# Design review: a minibinder for a carboxymuconolactone decarboxylase-like protein

Target, a carboxymuconolactone decarboxylase-like domain-containing protein: MQSRMPGIYSLAADGYQAMIALEAFIGRGGVPRSTLDLVRLRVSQINGCAVCVDMHARDAKKAGETDERIWSIAAWRETPYYSDEERAAFALAEAATRLADHPEGVSDAVWDEAADHYSEEDLAVLVMAIASINAWNRINATTRRPVAS

Starting design, a 94-residue minibinder: MKVKIYLDYGDDSDDSIEIDEGVKTLEEVKKLAVKILKDPELIKQFKKPDFLLEDMKEIFVYAELVEKKGKRYYSVAVASPDEMPKVIKLEIKN

Computed backbone of the complex, before any changes:
Amino acid sequence: MQSRMPGIYSLAADGYQAMIALEAFIGRGGVPRSTLDLVRLRVSQINGCAVCVDMHARDAKKAGETDERIWSIAAWRETPYYSDEERAAFALAEAATRLADHPEGVSDAVWDEAADHYSEEDLAVLVMAIASINAWNRINATTRRPVAS
Amino acid sequence: MKVKIYLDYGDDSDDSIEIDEGVKTLEEVKKLAVKILKDPELIKQFKKPDFLLEDMKEIFVYAELVEKKGKRYYSVAVASPDEMPKVIKLEIKN
Repeated sequence: MQSRMPGIYSLAADGYQAMIALEAFIGRGGVPRSTLDLVRLRVSQINGCAVCVDMHARDAKKAGETDERIWSIAAWRETPYYSDEERAAFALAEAATRLADHPEGVSDAVWDEAADHYSEEDLAVLVMAIASINAWNRINATTRRPVAS
Repeated sequence: MKVKIYLDYGDDSDDSIEIDEGVKTLEEVKKLAVKILKDPELIKQFKKPDFLLEDMKEIFVYAELVEKKGKRYYSVAVASPDEMPKVIKLEIKN
């Protein structure tokens, strides 16, 4: 399967550079990498971005994530593999990804739980990371970027 | 002059390597970051094989100097379109 625009990141190099700058900010923040990996995977599943799902599952595995935590992330509410802090991040990520599905957007209950676990600074990083992965998903899904071979 | 290299420093990282290199500009920092990520012996020392760049990949590099809370370091993101950007920190010693 071929991308509709395989050269998008070269064609939009300045825009891609801005996305990379945002990732540099996210990466130097205080949100654990394991949380970012699993958030990125879960958001990518919700948005149906095949290349992103493959990428983030493989990256999490390479970074030492267990199979169970990777395989079960879509059902995180019903499995015992995640901390309360991680669960708060996943709930926030899902709500922020599904804004069109909820007239209230991100509920106070979801926000307050995340705010109980993350400092204001780290919560801001998490919010930016959620926005960033949604943007990557939209770029790749819109152009039908294939799973890397 | 020495540079202390951290891979994936989202949390406090205790893994770092020092190399004897001098950098004065962001362009030099970008080139050094790519050189580091293309060096299999350095990457092997970190035990993070997913950071090793392959020669055939198109590479984009972002770098900035961060001065925050008494710390001064270069934040660098090295990206290829088919991979998540790799974020590293380069701390100048002396």

The site is mostly helical. Binder strand residues F60, Y62, A77, A79 and V87 cover a largely nonpolar stretch formed by target Y16, I20, A21, A24 and G27. A binder loop sets M84 against target E23, R40, M55 and H56, while acidic binder side chains pair with target R28, R33 and R145.

All structures and effects on binding described here are computed, not measured. Every change is to the binder, and each variant is built on and compared with the working design, the best so far.

## D8->V and G10->L

With D8->V and G10->L, predicted binding is reduced. The binder shifts, leaving V8 only grazing target G27 and L10 grazing target R33. Binder D8's salt bridge to target R33 goes, as do those made by binder D50, K68 and D82. A side chain in place of glycine may push the strand away, though neither change is tested alone.

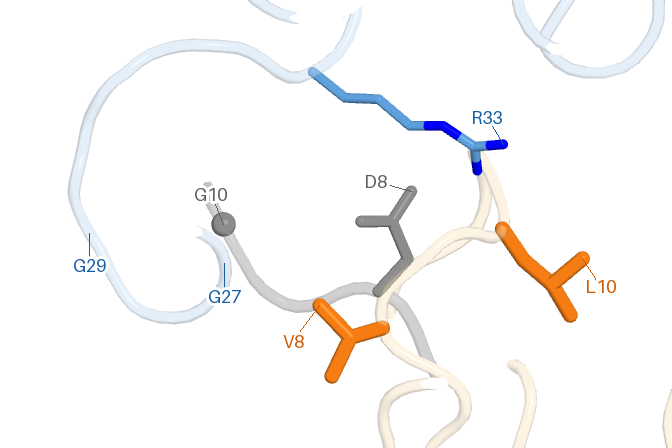
D8->V and G10->L near target G27, G29 and R33, with old side chains gray, new ones orange and target residues blue. Only one of the repeated predictions is pictured each time, with dashes for its possible hydrogen bonds; the text follows the consensus of the predictions, so the two can differ.

## G10->E, A79->G and P81->F

The variant with G10->E, A79->G and P81->F is expected to be a weaker binder. Binder F81 adds contact with target S10 and a backbone hydrogen bond to target R145, but E10 finds no steady partner. G79 lacks the methyl group that rested on target I20, a loss that may help outweigh those gains.

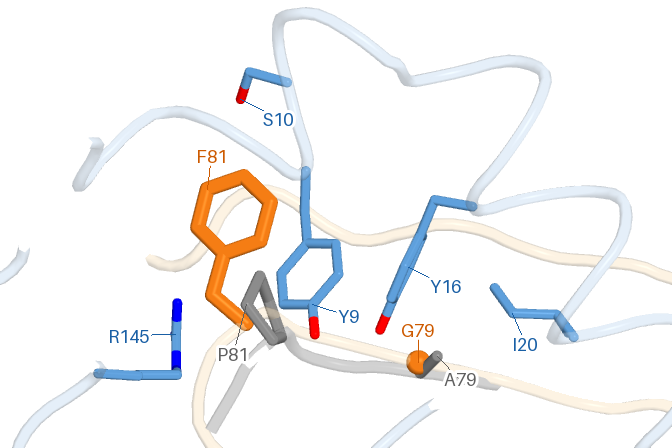
P81->F and A79->G with target Y9, S10, Y16, I20 and R145.

## F60->Y, Y62->S and P81->W

Combining F60->Y, Y62->S and P81->W is predicted to be very harmful. The original residues cover target Y9 and the helix face from Y16 to A24. The variant cannot be placed reliably, so there are no new contacts to explain the result.

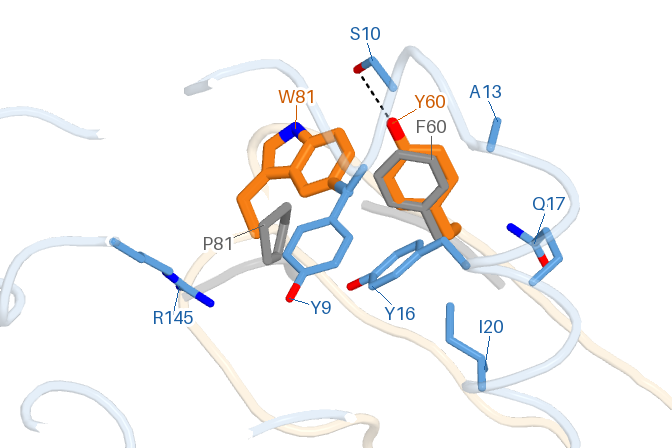
F60->Y and P81->W with target Y9, Y16, I20 and R145.

## F60->S, Y62->S and D82->W

Predicted binding is greatly reduced by F60->S, Y62->S and D82->W. The changes remove the aromatic rings on target I20 and the charge that paired with target R145. How the variant would sit is uncertain, but small polar serines are plausibly poor cover for a nonpolar surface.

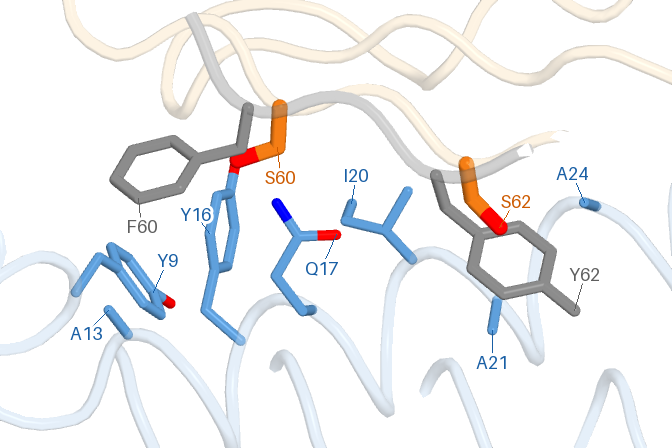
F60->S and Y62->S with target Y16, I20, A21 and A24.

## Y62->N and P81->E

Y62->N with P81->E is expected to give a weaker binder. Where tyrosine spanned target I20, A21 and A24, asparagine reaches only A21, and neighboring binder V61 loses its backbone hydrogen bond to target Q17. Binder E81 gains a salt bridge and a backbone hydrogen bond with target R145, apparently too little to compensate.

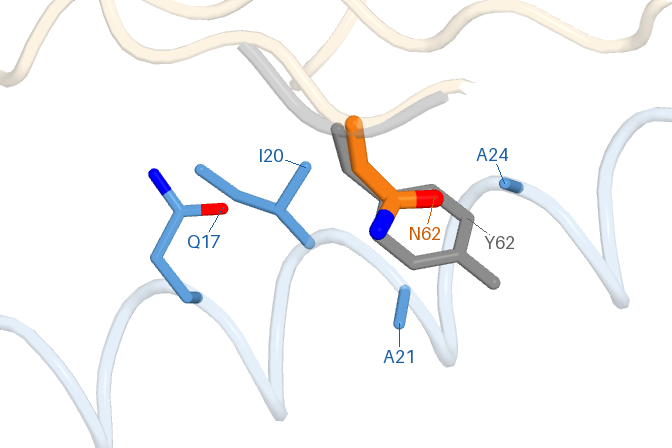
Y62->N with target Q17, I20, A21 and A24.

## F60->P, V61->Q and P81->H

Together, F60->P, V61->Q and P81->H are predicted to be very harmful. These positions had engaged target Y9, Y16, Q17 and I20, and no dependable arrangement now emerges. Proline lacks a backbone NH and often distorts strands, making it a reasonable but unproven suspect.

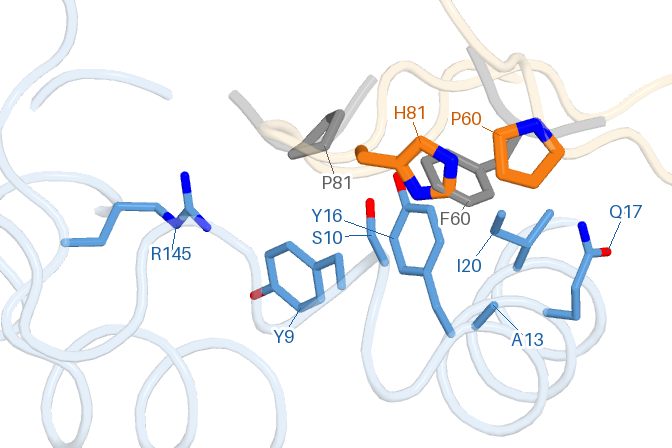
F60->P and P81->H with target Y9, Y16, Q17, I20 and R145.

## I5->V and D8->M

With I5->V and D8->M, predicted binding is improved. Binder position 5 has no steady target contact before or after. M8 gives up the salt bridge to target R33 and merely brushes target G27 and R28.

Elsewhere, binder Y9 settles against target R33, binder S75 replaces V66 against target R28, and binder P81 meets target Y16. The benefit may lie in this rearrangement, though it cannot be assigned to either change. Both enter the working design.

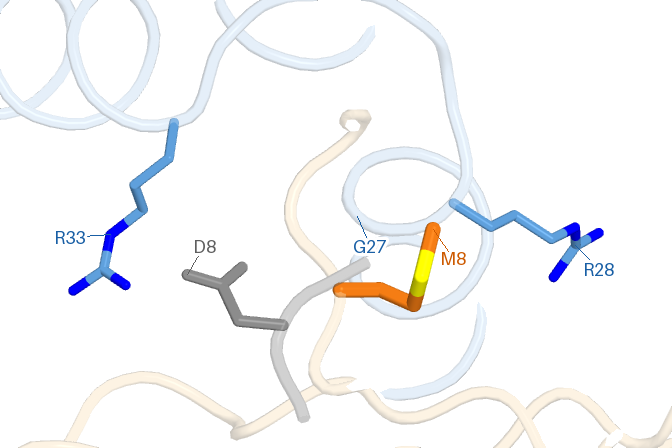
D8->M with target G27, R28 and R33.

## F51->Y and F60->H

F51->Y and F60->H leave predicted binding essentially unchanged. Either ring at binder position 51 only skims target R33. Binder H60 keeps the contact with target Y16 but loses I20, suggesting that a smaller, more polar ring can suffice here. Neither change is kept.

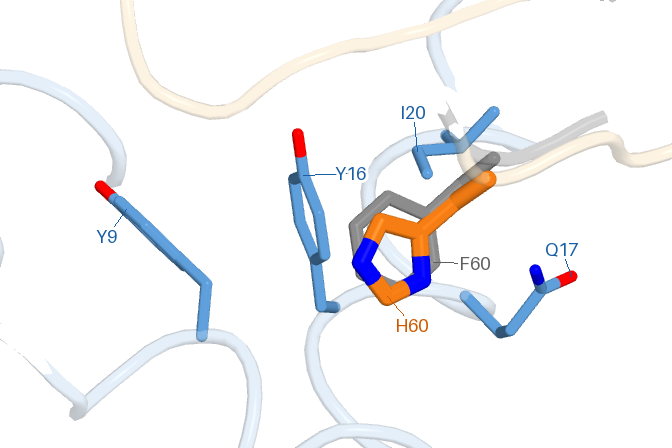
F60->H with target Y9, Y16, Q17 and I20.

## E83->V and M84->T

The pair E83->V and M84->T is predicted to be harmless, with no clear gain. Binder position 83 stays at the fringe of target M55. Threonine trades methionine's packing against target E23, R40 and H56 for a hydrogen bond to target D59, perhaps an even exchange. The working design stays as it is.

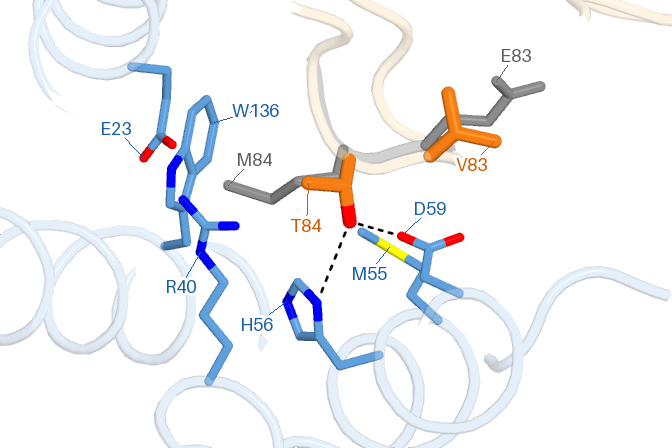
M84->T and E83->V with target E23, R40, M55, H56 and D59.

## G10->L and A77->Y

A variant carrying G10->L and A77->Y is expected to be a much weaker binder. In the working design, G10 lies close enough to target G27 for their backbones to hydrogen bond. Leucine loses that bond, the binder moves, and its Y9 and D50 let go of target R33. Binder Y77 still meets target A24, as alanine did. Either larger side chain could be wedging the surfaces apart.

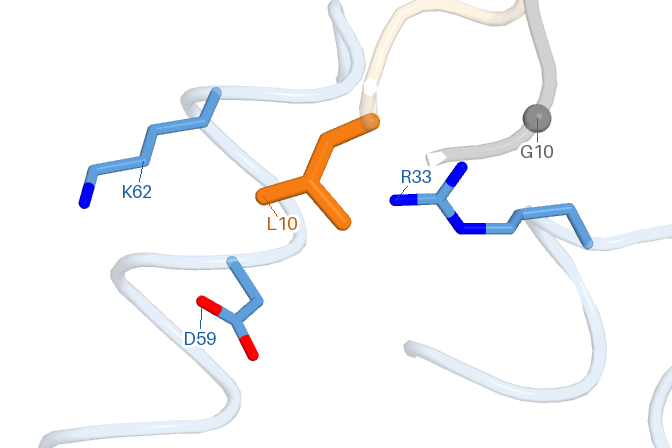
G10->L with target R33, D59 and K62, the old binder overlaid on the new pose.

## Y62->L and A77->G

Predicted binding is sharply reduced with Y62->L and A77->G. Binder L62 holds only target A21, and G77 gives up target A24 and hardly reaches I20. Binder V61 again loses its bond to target Q17. Nonpolar leucine covers no more than asparagine did, which suggests that the ring's reach matters at position 62.

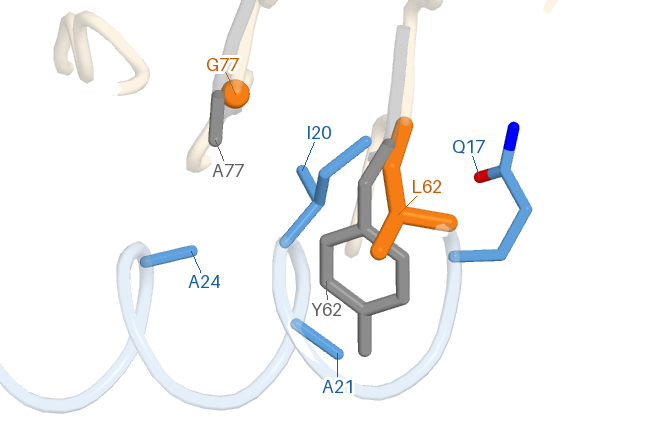
Y62->L and A77->G with target Q17, I20, A21 and A24.

## Y9->L and A77->L

Making Y9->L and A77->L is predicted to be very harmful. Binder Y9 had rested on target R33 and binder A77 on target A24, but the variant's placement is too uncertain to interpret. Loss of the ring, crowding at position 77, or both could be responsible.

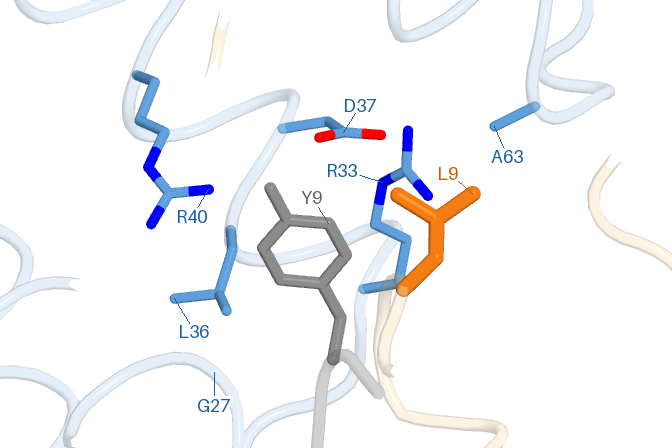
Binder Y9->L with target G27, R33, L36 and R40, the variant overlaid on the earlier design's pose.

## S80->N and M84->Y

The variant with S80->N and M84->Y is expected to be a stronger binder. Position 80 keeps its backbone hydrogen bond to target Y16. Binder Y84 retains methionine's contacts, extends to target M55 and W136, and hydrogen bonds to target E23, R40 and W136. Nearby, binder P85 also reaches W136, while P81 swaps contact with target Y16 for a backbone bond to target R145. Better filling of the pocket is the likely explanation, although tyrosine is not tested alone. Both changes carry forward.

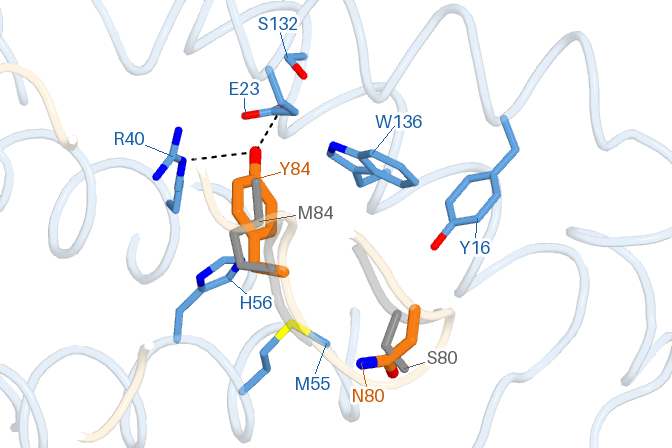
M84->Y and S80->N with target Y16, E23, R40, M55, H56 and W136.

## E21->G, M56->A and Y84->F

E21->G, M56->A and Y84->F are together predicted to be helpful. Phenylalanine lies against the same target residues as tyrosine without the hydrogen bonds, suggesting that the ring's fit is what counts. A buried hydroxyl may not repay the cost of shedding water. Binder positions 21 and 56 make no steady target contact but could act indirectly. All three changes join the working design.

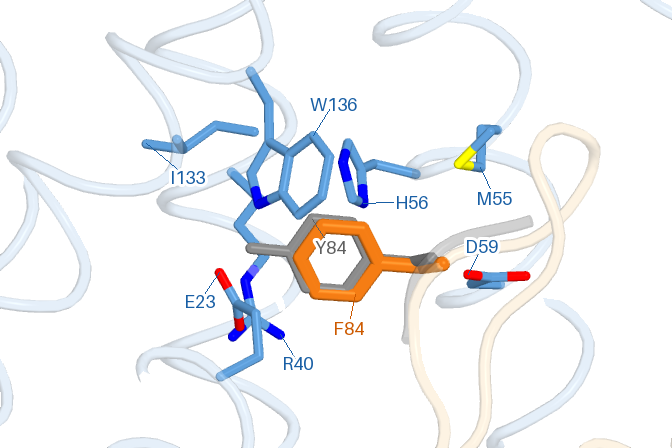
Y84->F with target E23, R40, M55, H56 and W136.

## F51->G, A77->Y and F84->M

With F51->G, A77->Y and F84->M, predicted binding is greatly reduced. Position 51 loses its faint contact with target R33, and Y77 stays on target I20 and A24, but the binder shifts. M84 lands on target Y9, Y16 and W136, and the backbone bonds from binder G10 and D11 to target G27 and G29 break. Since methionine occupied the pocket in earlier designs, bulk at position 77 is a plausible cause of the shift. The changes are not kept.

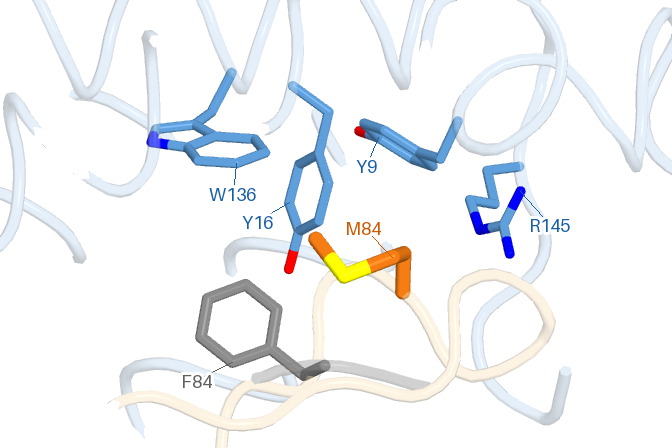
F84->M with target Y9, Y16, W136 and R145, the old binder overlaid on the new pose.

## The final design

The best design carries I5->V, D8->M, E21->G, M56->A, S80->N and M84->F, and is expected to be a much stronger binder than the start.

Final sequence: MKVKVYLMYGDDSDDSIEIDGGVKTLEEVKKLAVKILKDPELIKQFKKPDFLLEDAKEIFVYAELVEKKGKRYYSVAVANPDEFPKVIKLEIKN

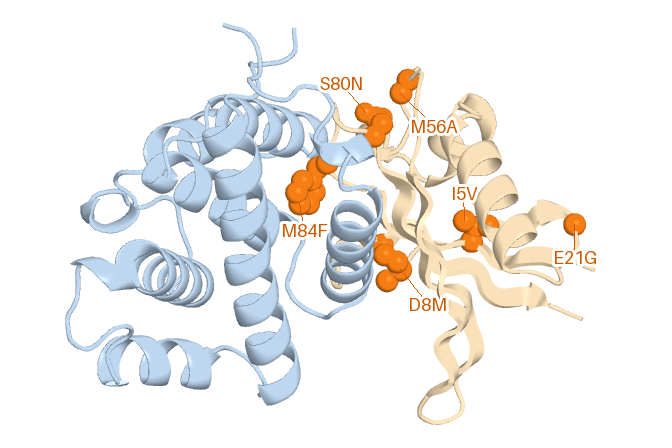
The final complex, with the target pale blue, the binder pale orange and side chains that differ from the start as orange spheres.

## What this target wants

The predictions favor an aromatic ring at binder position 84, phenylalanine in the best design, among target E23, R40, M55, H56 and W136. Over the target helix from Y16 to A24, they favor tyrosine at binder position 62, a ring such as phenylalanine or histidine at 60, and alanines at 77 and 79.

At the edge, the favored design keeps G10 and D11 against the target backbone and its own Y9 on target R33. Binder D50 and D82 pair with target R33 and R145, while an acid at binder position 8 appears dispensable.

The predictions argue against replacing binder G10, shrinking Y62, or making A77 larger or smaller. Every variant with such a change has reduced predicted binding, but each also carries other changes, so these preferences remain inferences.